# Reading a nanobody interface with Cren7

The target is Cren7, a chromatin protein from Halobacteria, and the sequence used here may be a single domain of it. The site lies mostly on β-strands, where acidic side chains sit among small hydrophobic patches, and extends into neighbouring loops.

Target sequence: MAVITYETPDGLAEIEVPPSEISYDGSRHHWKVKTDERNGREIHAYIPRERVFAVEVKGKRAGTQITRS

Starting nanobody: EVQLVESGGGLVQPGGSLRLSCAASGFTDDDDFWSWVRQAPGKGLEWIGRILLEGGTIYNPSLKSLVTISRDNSKNTLYLQMNSLRAEDTATYYCARRRFSRSGRRIVNILDYDYWGQGTTVTVSS

In silico complex, binder last:
Amino acid sequence: MAVITYETPDGLAEIEVPPSEISYDGSRHHWKVKTDERNGREIHAYIPRERVFAVEVKGKRAGTQITRS
Amino acid sequence: EVQLVESGGGLVQPGGSLRLSCAASGFTDDDDFWSWVRQAPGKGLEWIGRILLEGGTIYNPSLKSLVTISRDNSKNTLYLQMNSLRAEDTATYYCARRRFSRSGRRIVNILDYDYWGQGTTVTVSS
Repeated sequence: MAVITYETPDGLAEIEVPPSEISYDGSRHHWKVKTDERNGREIHAYIPRERVFAVEVKGKRAGTQITRS
Repeated sequence: EVQLVESGGGLVQPGGSLRLSCAASGFTDDDDFWSWVRQAPGKGLEWIGRILLEGGTIYNPSLKSLVTISRDNSKNTLYLQMNSLRAEDTATYYCARRRFSRSGRRIVNILDYDYWGQGTTVTVSS
């Protein structure tokens, strides 16, 4: 599992996803996160990199990714 | 049975420092998120920050300069170091723990924890 921690107007929020369902779009400078699926349609959140505090992967030992710039 | 027990609260003068402890027992490696939350009298819960086991520490941005969260694995204990305390830091301080969701839930309320301690009270008063 992975977790993305990010800022909203109401405070910090977290989304948990399988690592295969979160990716960074370098051309648009945001994280794409699959949050739901309904009737065969995937629903995604797009989180600008400026609002992201961390993307962390529960690894076997080491998988910490801190992406705050 | 799982248990979280906070300690270290008490009366402290403004400008002082205090370290709170949260002793854990009965938890497995699957209980990965360990956090501090506080509640000032008459107020709602305020998330302070959390550590992810085998991960990083993340703080509430409004509190980041005032607090440090650390962990001692050999003692199974979480710490909250607070410095330059002010009257508005008067609150009951809770530790809480959760694991990654196994129910398919993606969006997590940052205050939605599976296990909570009883709290320890900090009073900042001149």

All structures and outcomes here are computational predictions, and none comes from an assay. Residues are numbered sequentially along each chain, not by an antibody scheme.

The nanobody meets the site with its binding loops, CDR1, CDR2 and CDR3, and with part of its framework. Every mutation is in the nanobody. Each mutant is made from and compared with the incumbent, the best design so far.

## CDR2 and CDR3 against the strands

What happens when Leu52→Ile moves the branch point of a CDR2 side chain?

Result: The mutant underperforms in silico. Leu52 rests against target Glu56, whereas the isoleucine version cannot be placed reliably on the target. Branching closer to the backbone may fit this spot poorly, though there are no dependable new contacts to confirm it.

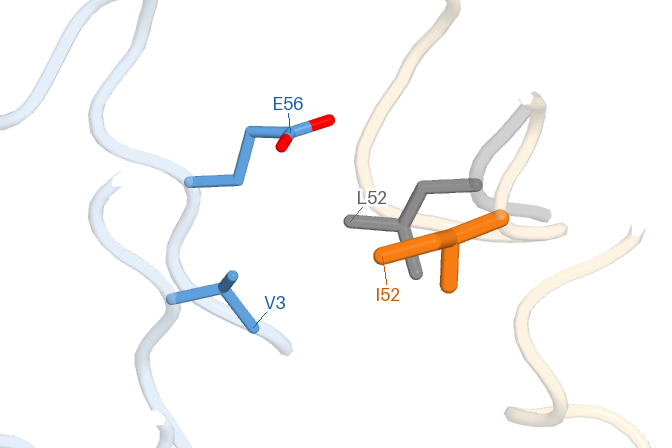
Leu52→Ile near target Val3 and Glu56, with the old side chain in gray, the new one in orange and target residues in blue. In every panel, a dashed line is a polar contact in that particular model; the text goes by what most predictions agree on, which may be fewer bonds.

How does Phe100→Tyr, which adds a hydroxyl in CDR3, compare?

Result: It is predicted to diminish binding. Phe100 lies against target Met1, Val3, Glu16 and Lys58, and with tyrosine no convincing complex emerges. Perhaps the hydroxyl lacks room or a partner where the ring sits.

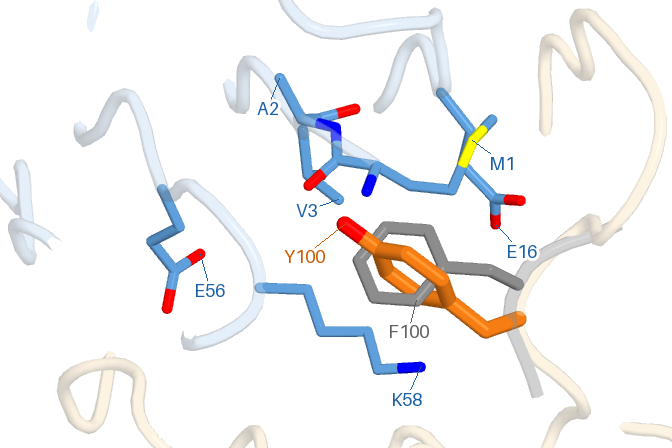
Phe100→Tyr among target Met1, Val3, Glu16 and Lys58.

What about Ile58→Arg in CDR2 together with Ile107→Tyr in CDR3?

Result: The pair ranks far lower. Ile58 originally leans on target Thr5, while Ile107 only grazes target Glu14 and Ile15. The mutant's placement is uncertain. A long, charged side chain might disrupt the packing at position 58, but either mutation could be responsible.

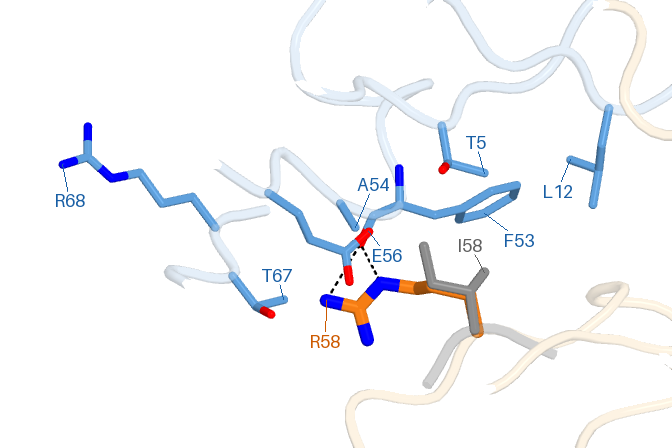
Ile58→Arg with target Thr5, Phe53, Ala54 and Arg68.

And if Glu54→Asn in CDR2 accompanies Ile107→His in CDR3?

Result: This is a predicted gain, and both mutations enter the incumbent. Glu54 has only marginal contact with the target, whereas Asn54 settles against target Gln65. His107, like the isoleucine, merely brushes the surface. Nearby, binder Leu52 reaches target Ala54, and binder Leu53 packs against target Glu56, taking over a backbone hydrogen bond to it from binder Gly56. Binder Val108 loses its contact with target Glu16.

Removing a negative charge may help CDR2 approach an acidic surface, although this mutant cannot separate the two mutations.

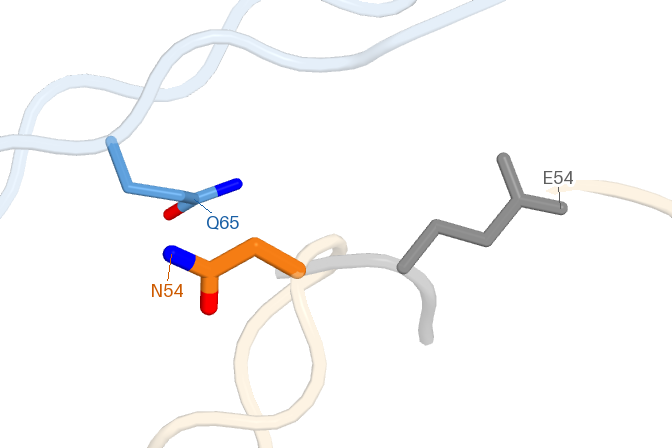
Glu54→Asn beside target Gln65, with the old binder laid onto the new pose.

## Around target Glu16 and Glu21

What does Phe33→Tyr do in CDR1?

Result: It is expected to reduce affinity. Tyrosine keeps the phenylalanine's contact with target Val3 and adds packing and a hydrogen bond to target Glu16. Elsewhere, binder His107 gains target Thr35 while binder Arg106 loses target Val17. A new hydrogen bond must repay the cost of stripping water from its partners, and this one may not.

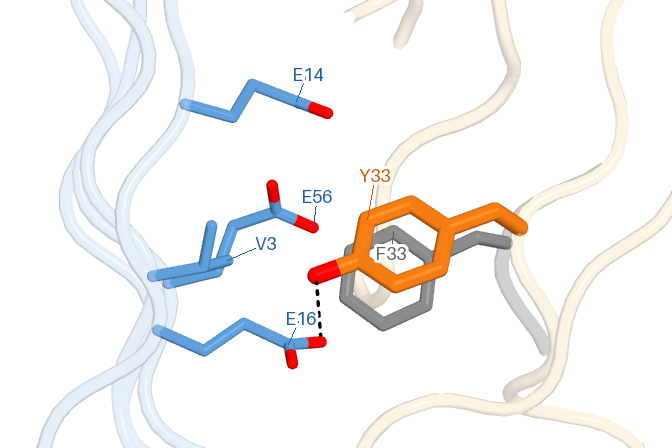
Phe33→Tyr near target Val3, Glu14, Glu16 and Glu56.

How do the adjacent CDR3 mutations Phe100→Pro and Ser101→Met fare?

Result: The mutant ranks about level with the incumbent, which stays. Proline gives up the ring's contacts with target Met1, Val3 and Lys58. Met101 keeps the serine's backbone hydrogen bond to target Glu16 and also packs against that residue. Binder Phe33, Trp47 and Ile58 gain contacts, while binder Pro61 and Arg106 lose some. These changes plausibly offset each other.

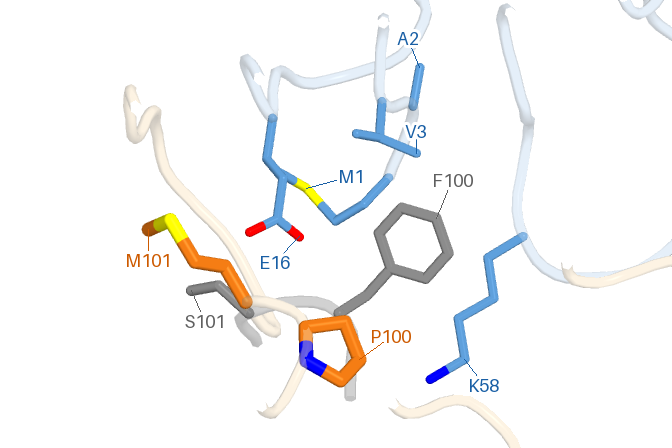
Phe100→Pro and Ser101→Met with target Met1, Val3, Glu16 and Lys58.

What follows from Arg105→Tyr, farther along CDR3?

Result: A predicted loss. Arg105 scarcely reaches target Glu16, whereas tyrosine lies against target Pro18, Glu21 and Lys34 and hydrogen-bonds to that Glu21. Binder Arg106 loses target Val17. The richer local contacts do not explain the outcome, but giving up a positive charge near an acidic surface may.

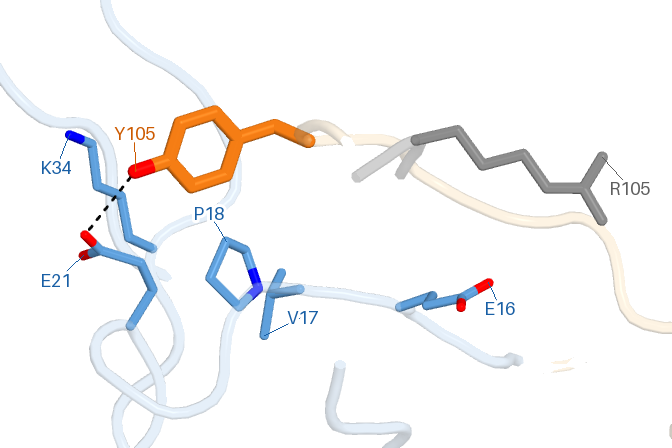
Arg105→Tyr near target Glu16, Pro18, Glu21 and Lys34.

What if Phe100→Arg exchanges the CDR3 ring for a charge?

Result: The mutant outperforms the incumbent in silico and replaces it. Packing against target Met1, Val3 and Lys58 gives way to a salt bridge with target Glu56. Binder Phe33 and Ser101 now pack against target Glu16, and binder Arg105 against target Val17. Binder Arg106 loses target Val17 and Glu21, and binder Pro61 loses target Leu12.

Several of these shifts also occur in the proline-containing mutant, which only ties, so the new charge pair is a likely source of the advantage.

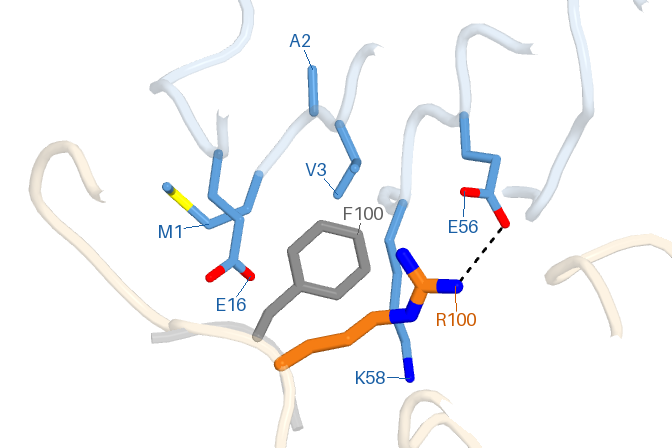
Phe100→Arg among target Met1, Val3, Glu16, Glu56 and Lys58.

With binder Arg100 in place, how does Arg105→Tyr compare?

Result: It ranks lower here too. Arg105 now lies along target Val17, Lys34 and Thr35, forms a salt bridge with target Glu21, and hydrogen-bonds to the backbone of target Lys34. Tyrosine keeps and extends the packing and removes a like-charge approach to that lysine, but forfeits the polar bonds. Charge appears to matter more here than added surface.

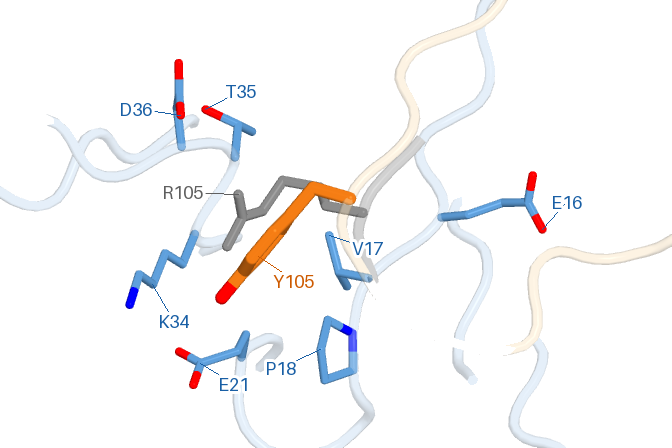
Arg105→Tyr with target Val17, Pro18, Glu21, Lys34 and Thr35.

## Around target Leu12 and Glu14

What is the effect of Arg50→Gln in CDR2?

Result: A large predicted loss. Arg50 hydrogen-bonds to target Thr5 and forms salt bridges with target Glu14 and Glu56, linking separate strands. The mutant has no trustworthy binding arrangement. Glutamine is polar but shorter and neutral, so it probably cannot hold those acidic groups in the same way.

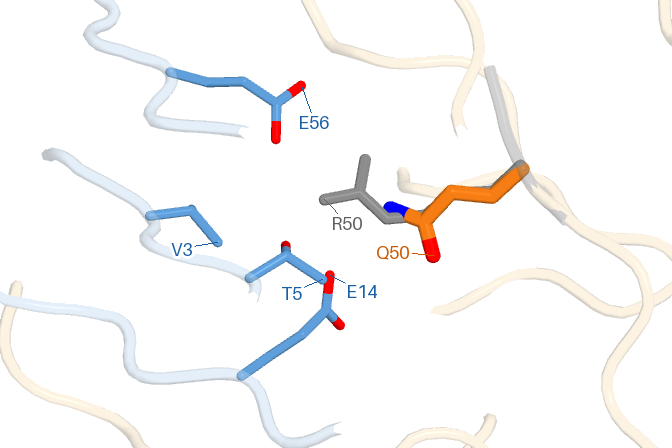
Arg50→Gln near target Thr5, Glu14 and Glu56, with the mutant laid onto the earlier design's pose.

Where does Val108→Ser, in CDR3, land?

Result: It is predicted to boost binding and is carried forward. Both residues make a backbone-to-backbone hydrogen bond with target Glu14, but serine drops the valine's packing against it. No added contact accounts for the gain. A small polar side chain may simply suit the neighbourhood of a carboxylate better.

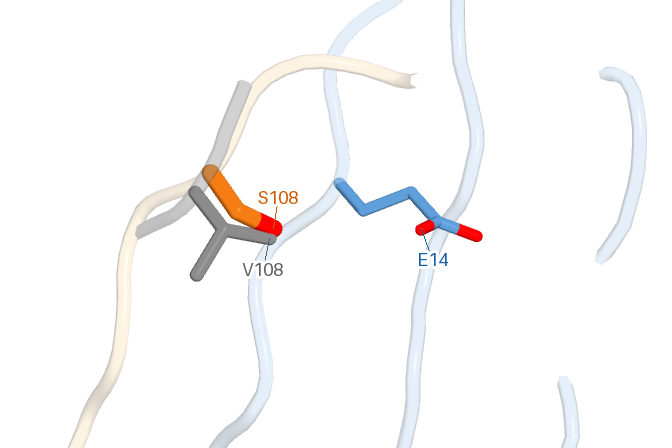
Val108→Ser beside target Glu14.

How does the nearby CDR3 mutation Ile110→Trp perform?

Result: It underperforms in silico. Ile110 packs against target Leu12 and Glu14, and its backbone hydrogen-bonds to that leucine's backbone. Tryptophan only skims these residues. Binder Arg102 is no longer close to the like charge of target Lys58, but that apparently does not compensate. The bulky ring may keep the backbones from pairing.

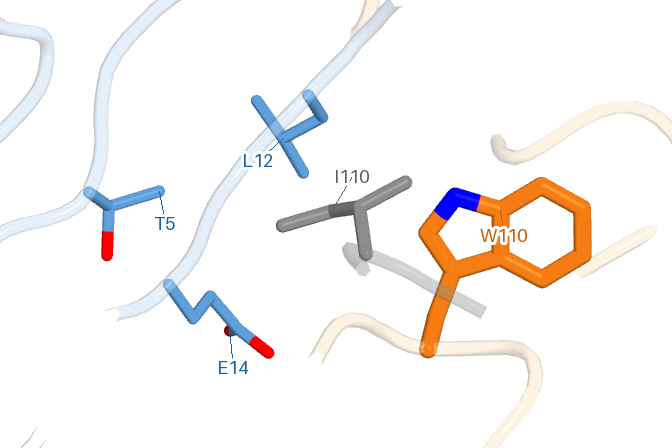
Ile110→Trp near target Thr5, Leu12 and Glu14.

What does Arg50→Met do in CDR2?

Result: It is expected to reduce affinity sharply. No dependable complex is predicted once the arginine's links to target Thr5, Glu14 and Glu56 are removed. Methionine is long and flexible but uncharged, which suggests that filling the space is not enough.

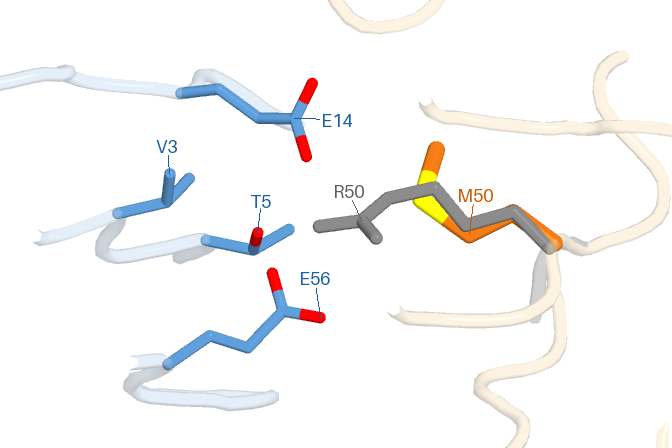
Arg50→Met with target Thr5, Glu14 and Glu56, the mutant superimposed on the earlier design's pose.

And Phe33→Leu, in CDR1?

Result: This mutant ranks far lower. Phe33 touches target Val3 and Glu16, while leucine retains only the valine contact. Binder Ser101 loses a hydrogen bond to target Glu16, binder Arg106 stops packing there, and binder Ile110 loses its backbone bond to target Leu12. Gains elsewhere include a salt bridge from binder Arg98 to target Glu14. The flat ring may help seat CDR3 along the target strand.

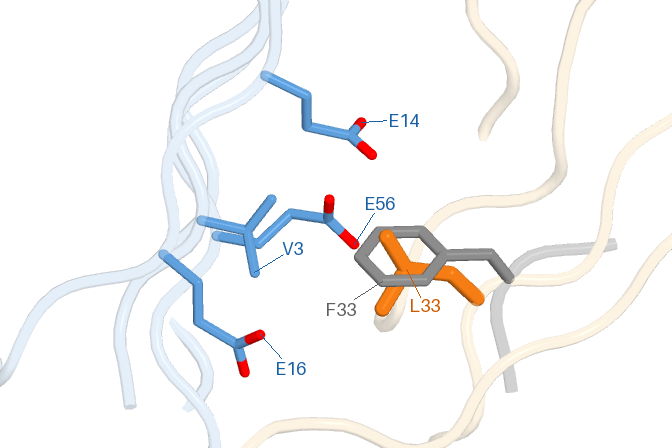
Phe33→Leu among target Val3, Glu14, Glu16 and Glu56.

What happens when Phe33→Leu is combined with Arg50→Ser?

Result: The combination is predicted to diminish binding greatly. It removes the ring on target Val3 and Glu16 along with the charge between target Glu14 and Glu56, and its position on the target is unresolved. Leu33 alone already brings a large loss, so the serine's share is unknown.

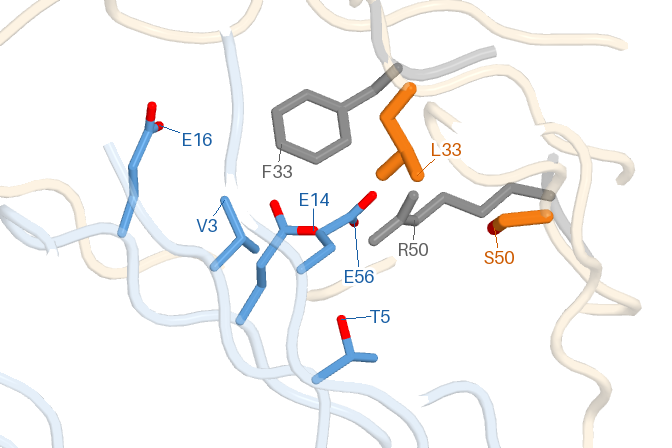
Arg50→Ser and Phe33→Leu near target Val3, Thr5, Glu14, Glu16 and Glu56.

How about Arg50→Asn in CDR2 with His107→Gln in CDR3?

Result: The mutant underperforms by a wide margin in silico. In the incumbent, His107 has come to rest on target Ile15 and Thr35, hydrogen-bonding to the threonine's backbone. Neither new residue can be located with confidence. Losing the Arg50 salt bridges could suffice, given the single mutants there, so Gln107 cannot be judged separately.

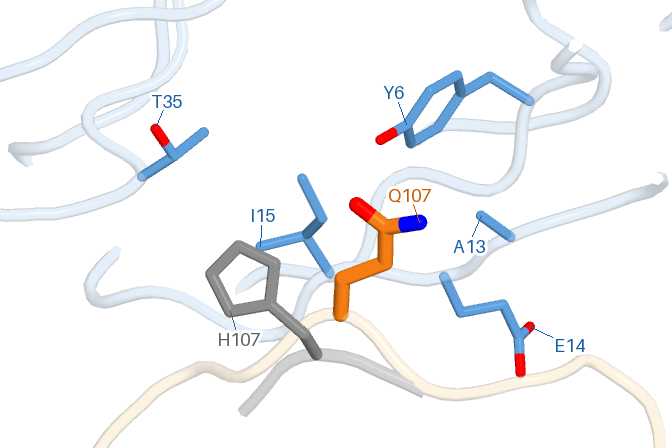
His107→Gln near target Ile15 and Thr35, with the mutant laid onto the earlier design's pose.

What comes of Ile110→Asn in CDR3?

Result: Predicted binding is essentially unchanged, and the incumbent keeps isoleucine. Asparagine preserves the backbone bond and packing with target Leu12, though not the packing with target Glu14. Set beside tryptophan, this suggests that modest size and backbone pairing matter more than hydrophobicity.

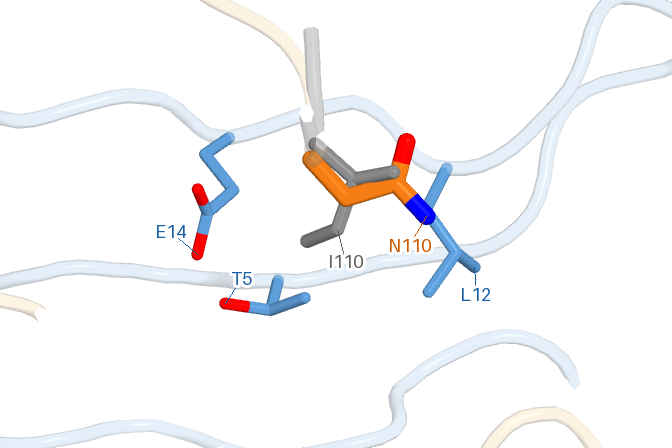
Ile110→Asn with target Thr5, Leu12 and Glu14.

## CDR2 and the target loop around Gln65

What happens when Asn54→Glu restores the starting residue in CDR2?

Result: The predicted loss is large, so Asn54 stays. Asparagine by now hydrogen-bonds to target Gln65, whereas glutamate finds no lasting partner. Binder Leu52 loses target Ala54 and binder Ser101 loses a hydrogen bond to target Glu16, although binder Phe33 and Arg98 gain contacts with target Glu14. This reversal isolates position 54 and supports a contribution from asparagine in the present background, while leaving that of binder His107 open.

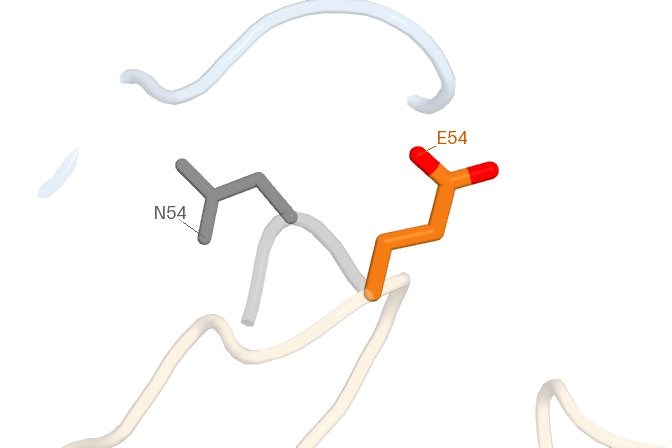
Asn54→Glu with the old binder laid onto the new pose and no target residue close enough to be drawn.

## The whole interface

The best design carries Glu54→Asn, Phe100→Arg, Ile107→His and Val108→Ser. It ranks far higher than the starting nanobody, and its interface is predicted with confidence.

Final nanobody: EVQLVESGGGLVQPGGSLRLSCAASGFTDDDDFWSWVRQAPGKGLEWIGRILLNGGTIYNPSLKSLVTISRDNSKNTLYLQMNSLRAEDTATYYCARRRRSRSGRRHSNILDYDYWGQGTTVTVSS

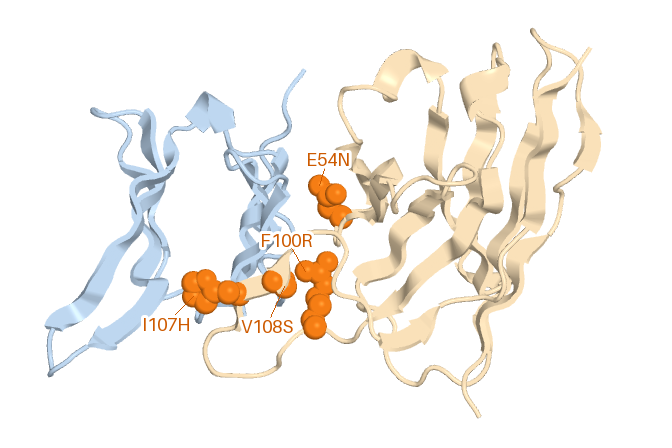
The whole final complex, with the target in pale blue, the binder in pale orange and side chains that differ from the start as orange spheres.

The predictions favor positive charges placed against the target's glutamates: binder Arg50 between target Glu14 and Glu56, binder Arg100 at target Glu56, and binder Arg105 at target Glu21. Every mutant lacking Arg50 ranks far lower. Around these charges, the binder does best with phenylalanine at 33, leucine at 52 and a neutral asparagine at 54 facing target Gln65.

They also favor a CDR3 whose backbone pairs with the target strand, through binder positions 106, 108 and 110 against target Glu16, Glu14 and Leu12. Serine suits 108, and either isoleucine or asparagine fits 110.

The binder changes to avoid, on these predictions, are removing the charge at 50, placing glutamate at 54, putting isoleucine at 52 or leucine at 33, and introducing tyrosine at 33, 100 or 105 or tryptophan at 110. On this surface, matched charges and close backbone pairing appear to count for more than extra side-chain contact.